The target is a BrnT family toxin from Pseudomonadota.

Target sequence: MIEFDPDKARLNRLKHGIDFTDVEPVFFDPRAFTTDRPWPTPRGTELRHITTGTDALGRVVTVVWTRRGTNLRLISARRPREDERKHYEEVG

Starting binder, a nanobody numbered sequentially along its chain: EVQLAESGGGLVEPGGSLRLSCAASGRAKIGVEAGWGRQAPGKQRELVATILAGGSTSYVDSVKGRFTISRDNAKNTVYLQMNSLKPEDTAVYYCNALLRDGSGSVYWSWGQGTQVTVSS

Here is the predicted structure of the unmutated complex.
Amino acid sequence: MIEFDPDKARLNRLKHGIDFTDVEPVFFDPRAFTTDRPWPTPRGTELRHITTGTDALGRVVTVVWTRRGTNLRLISARRPREDERKHYEEVG
Amino acid sequence: EVQLAESGGGLVEPGGSLRLSCAASGRAKIGVEAGWGRQAPGKQRELVATILAGGSTSYVDSVKGRFTISRDNAKNTVYLQMNSLKPEDTAVYYCNALLRDGSGSVYWSWGQGTQVTVSS
């Protein structure tokens, strides 16, 4: 299941104009690419993934997420940086 | 219901090679992350290799340089090429992937496993 904090989803929509409910296709985009970043938390280091792909509205977006058991947890979704967008567009 | 099917296991001599395959069944789709785990008798399942949709890979140290994970997104399939096999590689090998099944549900799933036995 894809899970997220509703308050963070609302703040993400206000800040970035991207609704968490639109990003699921990113995770099944065969052109998507992902980099990993360790992230400190109070419980220790968790591995966060940064995936760039196409969302339900046809936009290229970059999504930060982590694996939580059998769930995919969305952390943020933003417009890609120029280098992220160029990497995505070079896949072919 | 099992949505991931492994194949390619078997009995092989030390130093030999095997190629494992994992295919998503029906209308299920493998997402951005897939991998292989293994469980030896009396031990806990351990992750062996992972691959991301962009091709980035990760391996545990004990298999690095000997195993190669790959994927074919058009065939909805993940592979593990195992070379220079050792008796300690003997285990049931399980595919693990982020999956969208035919009903649209999204979750991490494990296959049923394929036995690999390395013995002279």

Every structure and binding outcome here comes from computation, not from measurement.

## Variant 1: Y107H

Problem: The parent, meaning the best design so far, has Tyr107 in CDR3, grazing target Met1 and Thr70. What would you expect from the replacement Y107H?

Solution: Expect roughly unchanged binding, so the parent stays. Histidine grazes the same two residues, which suggests that a smaller ring serves equally well at this marginal contact.

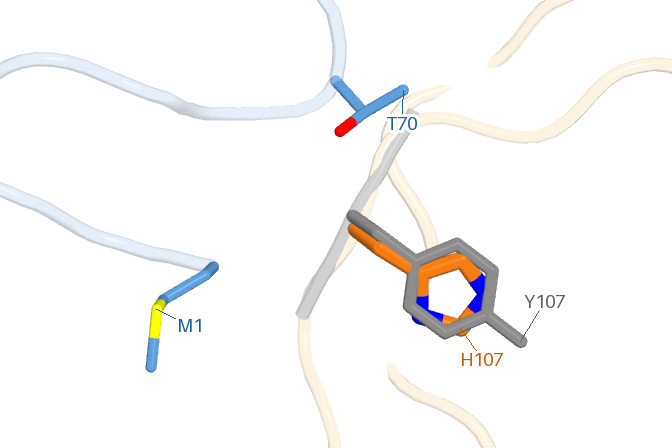
Y107H beside target Met1 and Thr70, with the old side chain gray, the new one orange and target residues blue. Dashes in these pictures mark polar contacts in a single prediction; the text goes by what most predictions agree on, which may be fewer bonds.

## Variant 2: S56G

Problem: Binder Ser56, in CDR2, only brushes target Thr34. Briefly: S56G and binding?

Solution: No real effect is predicted, and the parent stays. Glycine makes no consistent target contact, so the serine side chain apparently contributes little here.

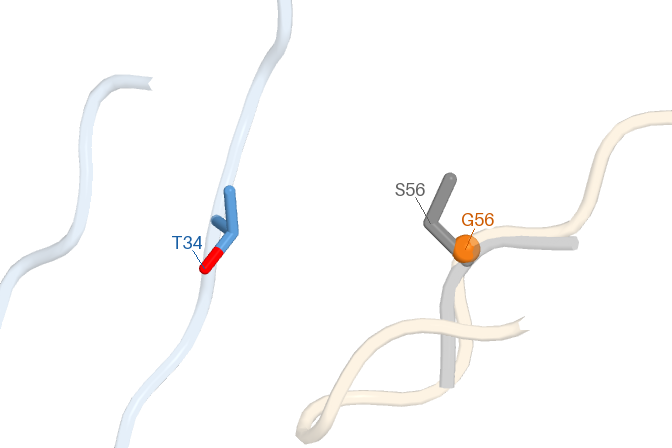
S56G near target Thr34.

## Variant 3: R100E

Problem: Binder Arg100, in CDR3, forms a salt bridge with target Glu24 and rests against Phe28. Is predicted binding lower or higher after R100E?

Solution: Much lower, and the replacement is dropped. The variant cannot be placed reliably on the target. Reversing the charge probably turns attraction to Glu24 into repulsion.

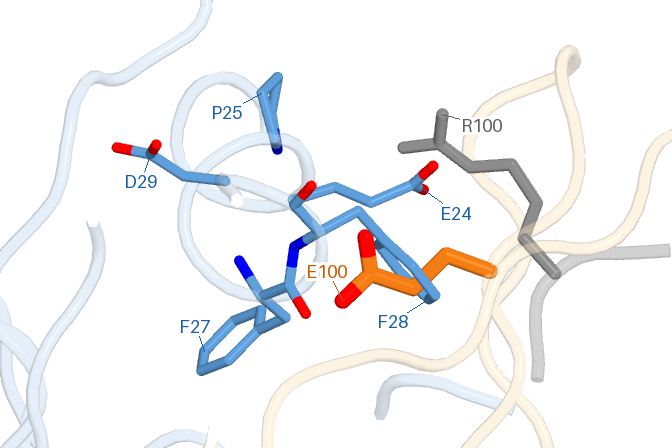
R100E laid onto the parent's pose, near target Glu24, Phe27 and Phe28.

## Variant 4: R100T

Problem: The parent still has Arg100 against target Glu24 and Phe28. What would you expect from R100T, which puts a short, neutral side chain there?

Solution: Expect weaker binding, so arginine stays. Threonine keeps the Phe28 contact but cannot form the salt bridge. Removing the positive charge seems costly, though less so than reversing it.

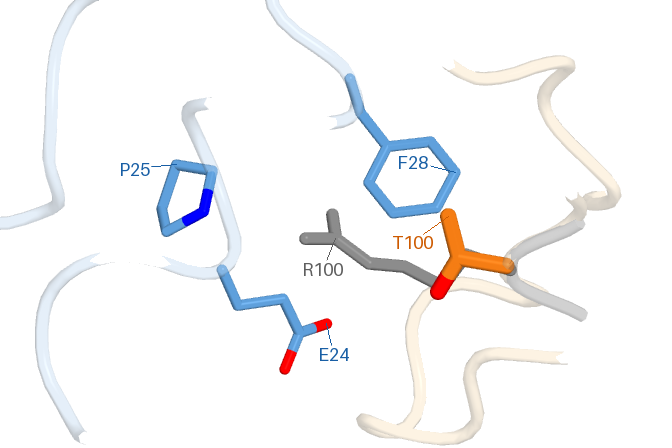
R100T with target Glu24, Pro25 and Phe28.

## Variant 5: W108I

Problem: Binder Trp108, in CDR3, lies against target Trp65, Arg67, Thr70 and Asn71, with a backbone-to-backbone hydrogen bond to Thr70. Briefly: W108I and binding?

Solution: Little predicted effect, and the parent stays. Isoleucine keeps Arg67, Thr70 and the hydrogen bond, but both it and binder Val32 lose Trp65, and the Asn71 contact goes too. Meanwhile binder Glu33 gains a salt bridge with target Arg67, and binder Leu98 reaches target Phe27. Gains and losses may cancel.

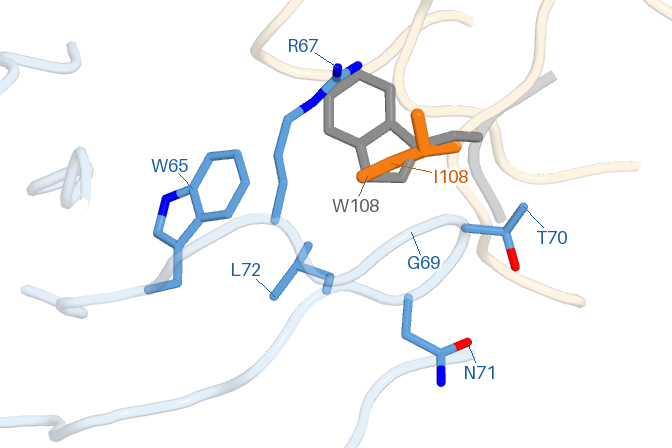
W108I among target Trp65, Arg67, Thr70 and Asn71.

## Variant 6: S56D

Problem: Binder Ser56 sits in faint contact with target Thr34. Is predicted binding lower or higher after S56D?

Solution: Neither; it is essentially the same, and serine stays. Aspartate touches Thr34 just as lightly, and its charge apparently finds nothing to attract or repel.

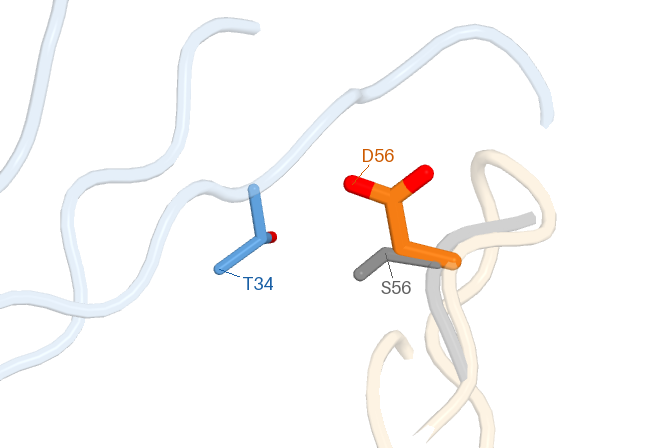
S56D near target Thr34.

## Variant 7: A53T

Problem: Binder Ala53, in CDR2, makes only slight contact with target Ala32. What would you expect from A53T?

Solution: Expect stronger binding; this variant becomes the parent. Threonine settles against Pro30 in a target loop. Its modest extra bulk probably reaches a nonpolar surface that alanine is too short to use.

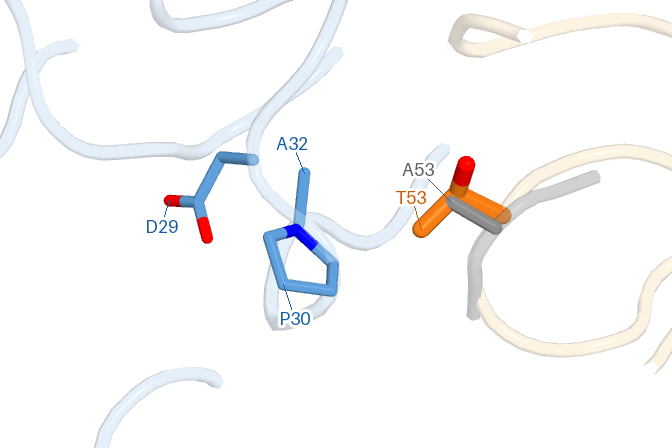
A53T with target Asp29, Pro30 and Ala32.

## Variant 8: L99S

Problem: Binder Leu99, in CDR3, just skims target Phe28. Briefly: L99S and binding?

Solution: It is predicted to impair binding, so leucine stays. Serine skims Phe28 too, leaving the loss unexplained by contacts. Leucine may help support the shape of CDR3.

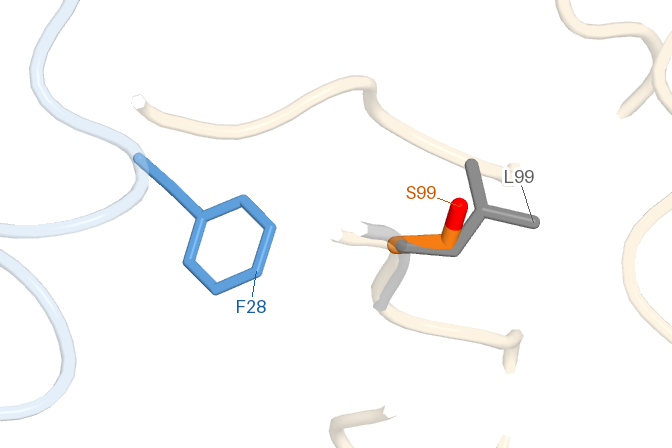
L99S near target Phe28.

## Variant 9: L98M

Problem: Binder Leu98, in CDR3, nestles against target Phe28 and Leu72. Is predicted binding lower or higher after L98M?

Solution: About the same, and the parent stays. Methionine keeps both contacts and adds target Trp65, while binder Trp108 reaches target Leu72 and binder Glu33 pairs with target Arg67. Either hydrophobic side chain seems to suit this patch, and extra contacts need not bring a predicted gain.

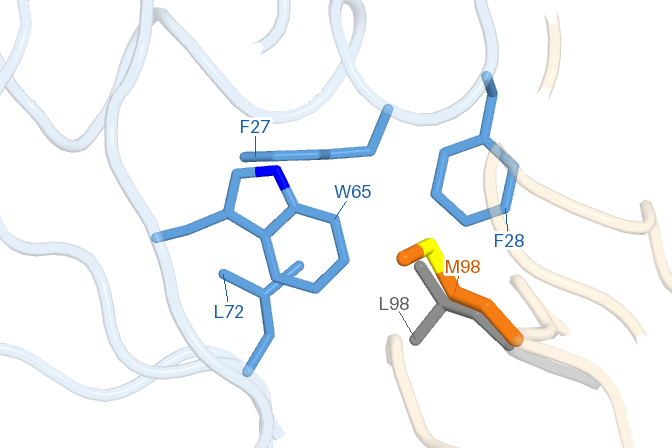
L98M among target Phe27, Phe28, Trp65 and Leu72.

## Variant 10: V106Y

Problem: Binder Val106, in CDR3, fits against target Ile2, Glu24 and Phe28, and its backbone hydrogen-bonds to that of Met1. What would you expect from V106Y?

Solution: Expect far weaker binding, so valine stays. No dependable bound arrangement emerges. The tyrosine ring is probably too large for this space and may disturb the backbone pairing.

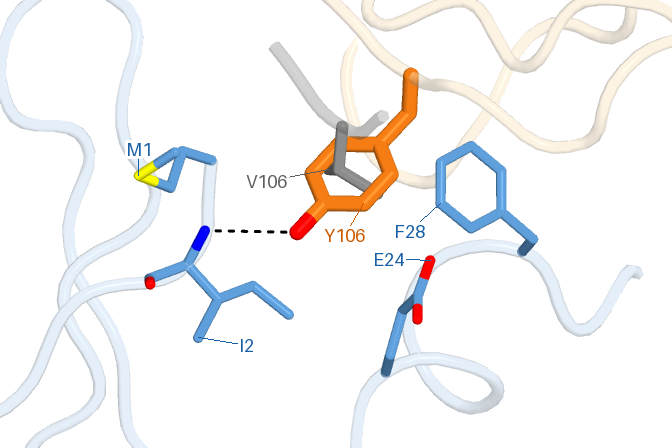
V106Y with target Met1, Ile2, Glu24 and Phe28.

## Variant 11: T53I

Problem: Binder Thr53 now rests on target Pro30. Briefly: T53I and binding?

Solution: No appreciable effect is predicted, and threonine stays. Isoleucine leans on target Ala32 instead, and its backbone hydrogen-bonds to Thr34. Binder Leu52 gains target His49 and Trp65, and binder Glu33 pairs with target Arg67. However, binder Leu98 loses target Leu72, and binder Trp108 loses its hydrogen bond to target Thr70. The interface seems to trade CDR3 contacts for others.

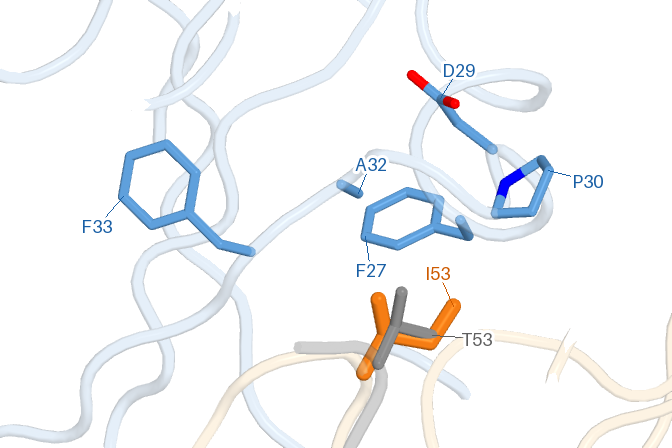
T53I near target Pro30, Ala32 and Phe33.

## Variant 12: R100Y

Problem: Binder Arg100 touches both the acidic Glu24 and the aromatic Phe28 of the target. Is predicted binding lower or higher after R100Y?

Solution: Far lower, and arginine stays. The variant's placement on the target is uncertain. Like glutamate and threonine, tyrosine lacks a positive charge, and its rigid bulk may explain why it fares worse than threonine.

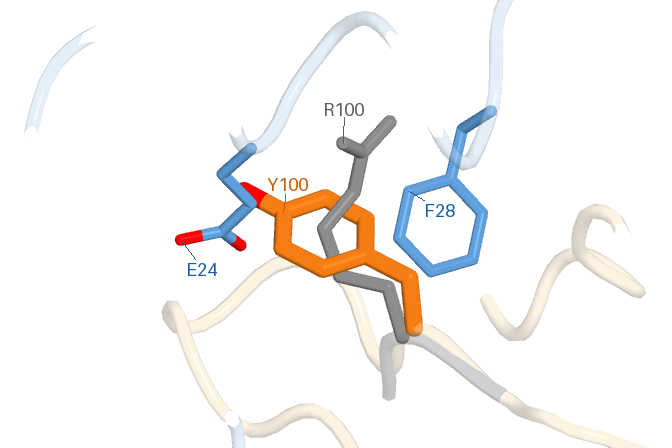
R100Y with target Glu24 and Phe28.

## Variant 13: V106I

Problem: Binder Val106 contacts target Ile2, Glu24 and Phe28 and pairs with the Met1 backbone. What would you expect from V106I?

Solution: Expect roughly unchanged binding, so the parent stays. Isoleucine preserves all these contacts. The site appears to accept one more carbon on a branched side chain, though not a tyrosine ring.

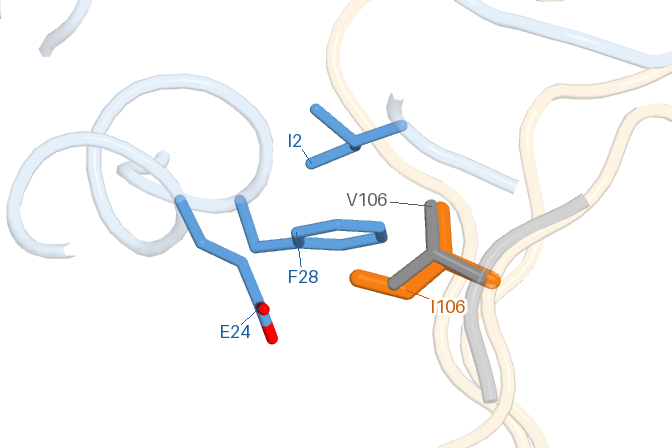
V106I with target Ile2, Glu24 and Phe28.

## Variant 14: G31P

Problem: Binder Gly31, in CDR1, lightly touches target Phe27 and Phe28. Briefly: G31P and binding?

Solution: It is predicted to impair binding severely, so glycine stays. No trustworthy complex is found. Proline restricts the backbone and may distort neighboring binder Val32, whose backbone hydrogen-bonds to target Phe27.

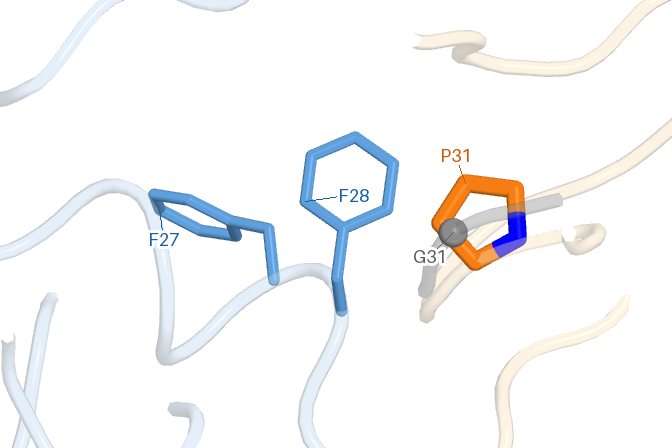
G31P beside target Phe27 and Phe28.

## Variant 15: Y107W

Problem: Binder Tyr107 has only glancing contact with target Met1 and Thr70. Is predicted binding lower or higher after Y107W?

Solution: Much lower, and tyrosine stays. Tryptophan makes the same faint contacts, and binder Trp108 even gains a hydrogen bond to the target's Asn71 backbone, so the contacts do not explain the drop. Since histidine is tolerated, the larger ring may strain CDR3.

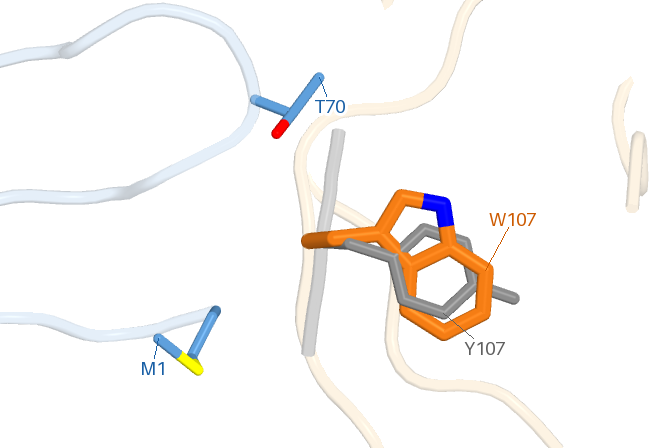
Y107W beside target Met1 and Thr70.

## Variant 16: L52F

Problem: Binder Leu52, in CDR2, lies against Thr34 on a target strand. What would you expect from L52F?

Solution: Expect much stronger binding; this becomes the parent, carrying A53T along. Phenylalanine keeps Thr34 and extends to target His49 and Trp65. Binder Glu33 also meets Trp65, and binder Ser56 hydrogen-bonds to the Thr34 backbone. A broad, flat ring probably covers this partly aromatic surface better than leucine does.

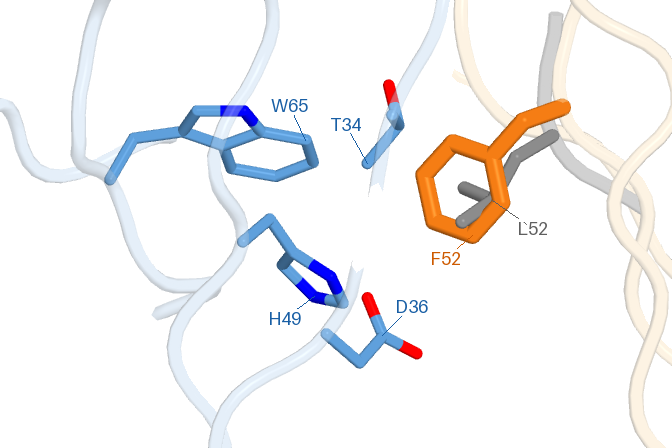
L52F with target Thr34, Asp36, His49 and Trp65.

## Variant 17: G54T

Problem: The backbone of binder Gly54, in CDR2, hydrogen-bonds to that of target Ala32. Briefly: G54T and binding?

Solution: It is predicted to impair binding, so glycine stays. Threonine touches target Phe33 and Val91, but the Ala32 bond disappears, as does binder Ser56's bond to target Thr34. A side chain here probably shifts the loop, and the new packing fails to compensate.

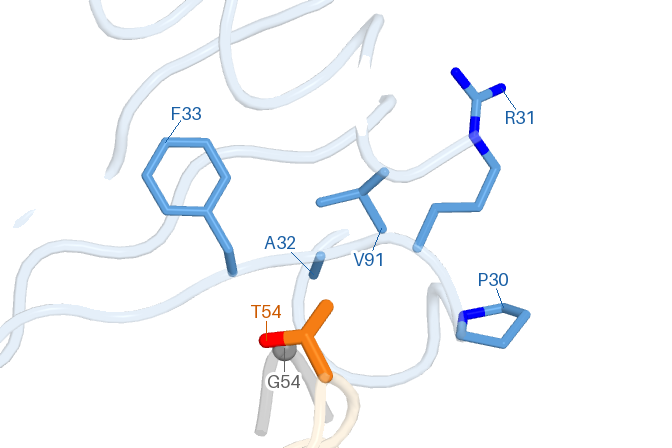
G54T near target Ala32, Phe33 and Val91.

## Variant 18: W108F

Problem: Binder Trp108 contacts target Trp65, Arg67, Thr70 and Asn71 and pairs with the Thr70 backbone. Is predicted binding lower or higher after W108F?

Solution: Higher, and this variant becomes the parent. Phenylalanine keeps all those contacts and adds target Leu72, while binder Glu33 forms a salt bridge with target Arg67. That bridge also appears in W108I without a net gain. The benefit may therefore come from a ring compact enough to allow the bridge yet broad enough to retain Trp65.

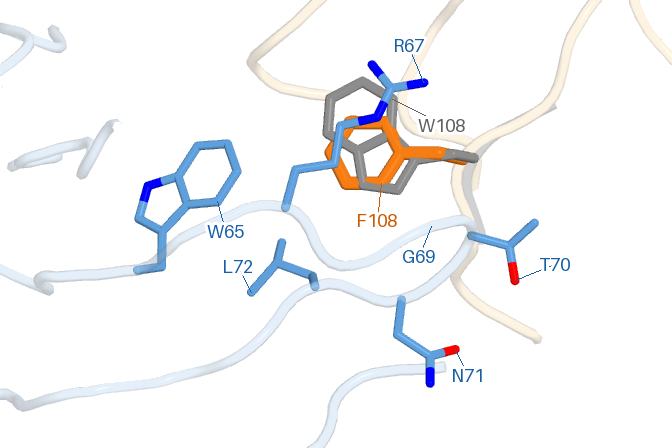
W108F among target Trp65, Arg67, Thr70, Asn71 and Leu72.

## Variant 19: G54R

Problem: Binder Gly54 still shares a backbone hydrogen bond with target Ala32. What would you expect from G54R?

Solution: Expect roughly unchanged binding, so the parent stays. As with threonine, the Ala32 bond and binder Ser56's bond to target Thr34 are lost. Arginine, however, hydrogen-bonds to the backbones of target Arg31 and His87 and lies along Arg31, Ala32, Phe33 and Val91. Its longer reach seems to recover what the lost bonds cost.

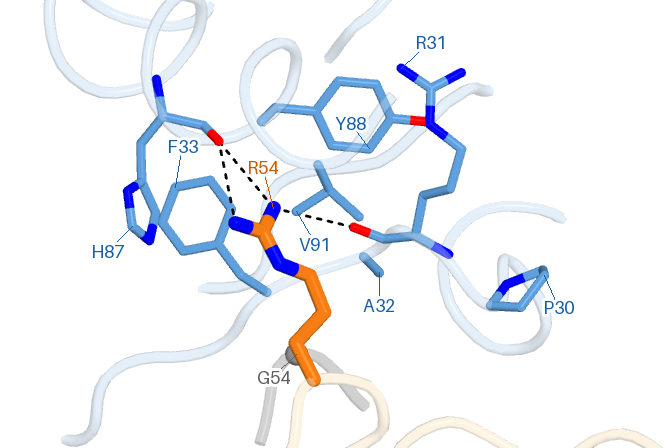
G54R near target Arg31, Ala32, Phe33, His87 and Val91.

## What the target wants from a binder

The best design combines A53T, L52F and W108F. It has a confidently modelled interface and is predicted to bind far better than the starting nanobody.

Final sequence: EVQLAESGGGLVEPGGSLRLSCAASGRAKIGVEAGWGRQAPGKQRELVATIFTGGSTSYVDSVKGRFTISRDNAKNTVYLQMNSLKPEDTAVYYCNALLRDGSGSVYFSWGQGTQVTVSS

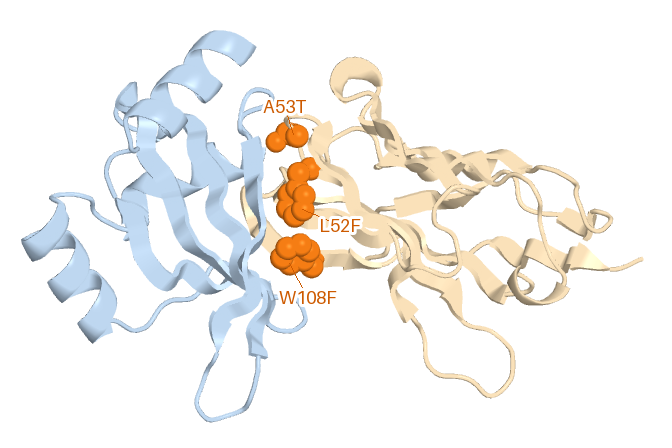
The final complex, with the target pale blue, the binder pale orange and the side chains that differ from the start as orange spheres.

The predictions favor well-sized nonpolar side chains over the target's Phe27, Phe28, Trp65 and Leu72. Phenylalanine is preferred at binder position 52, against target Thr34, His49 and Trp65, and at 108, against Trp65, Arg67 and Thr70 through Leu72. Binder position 98 accepts leucine or methionine, and 106 accepts valine or isoleucine. At 53, threonine does better than alanine, and isoleucine is comparable.

Polar contacts surround this packing. Binder Val32, Gly54, Val106 and Phe108 pair with the target backbone at Phe27, Ala32, Met1 and Thr70, respectively, while binder Glu33 and Asn96 engage target Arg67. Arginine is favored at binder position 100 over every replacement tried, although the final model retains only its Phe28 contact and not the Glu24 salt bridge.

In the binder, the predictions argue against glutamate, threonine or tyrosine at 100, tyrosine at 106, tryptophan at 107, proline at 31, serine at 99 and threonine at 54. Position 56 tolerates glycine or aspartate, at least before Phe52 is present. Yet slight contact does not make a position free to change: the models favor keeping Gly31 and Leu99, and a ring no larger than tyrosine at 107, even though all three hardly meet the target.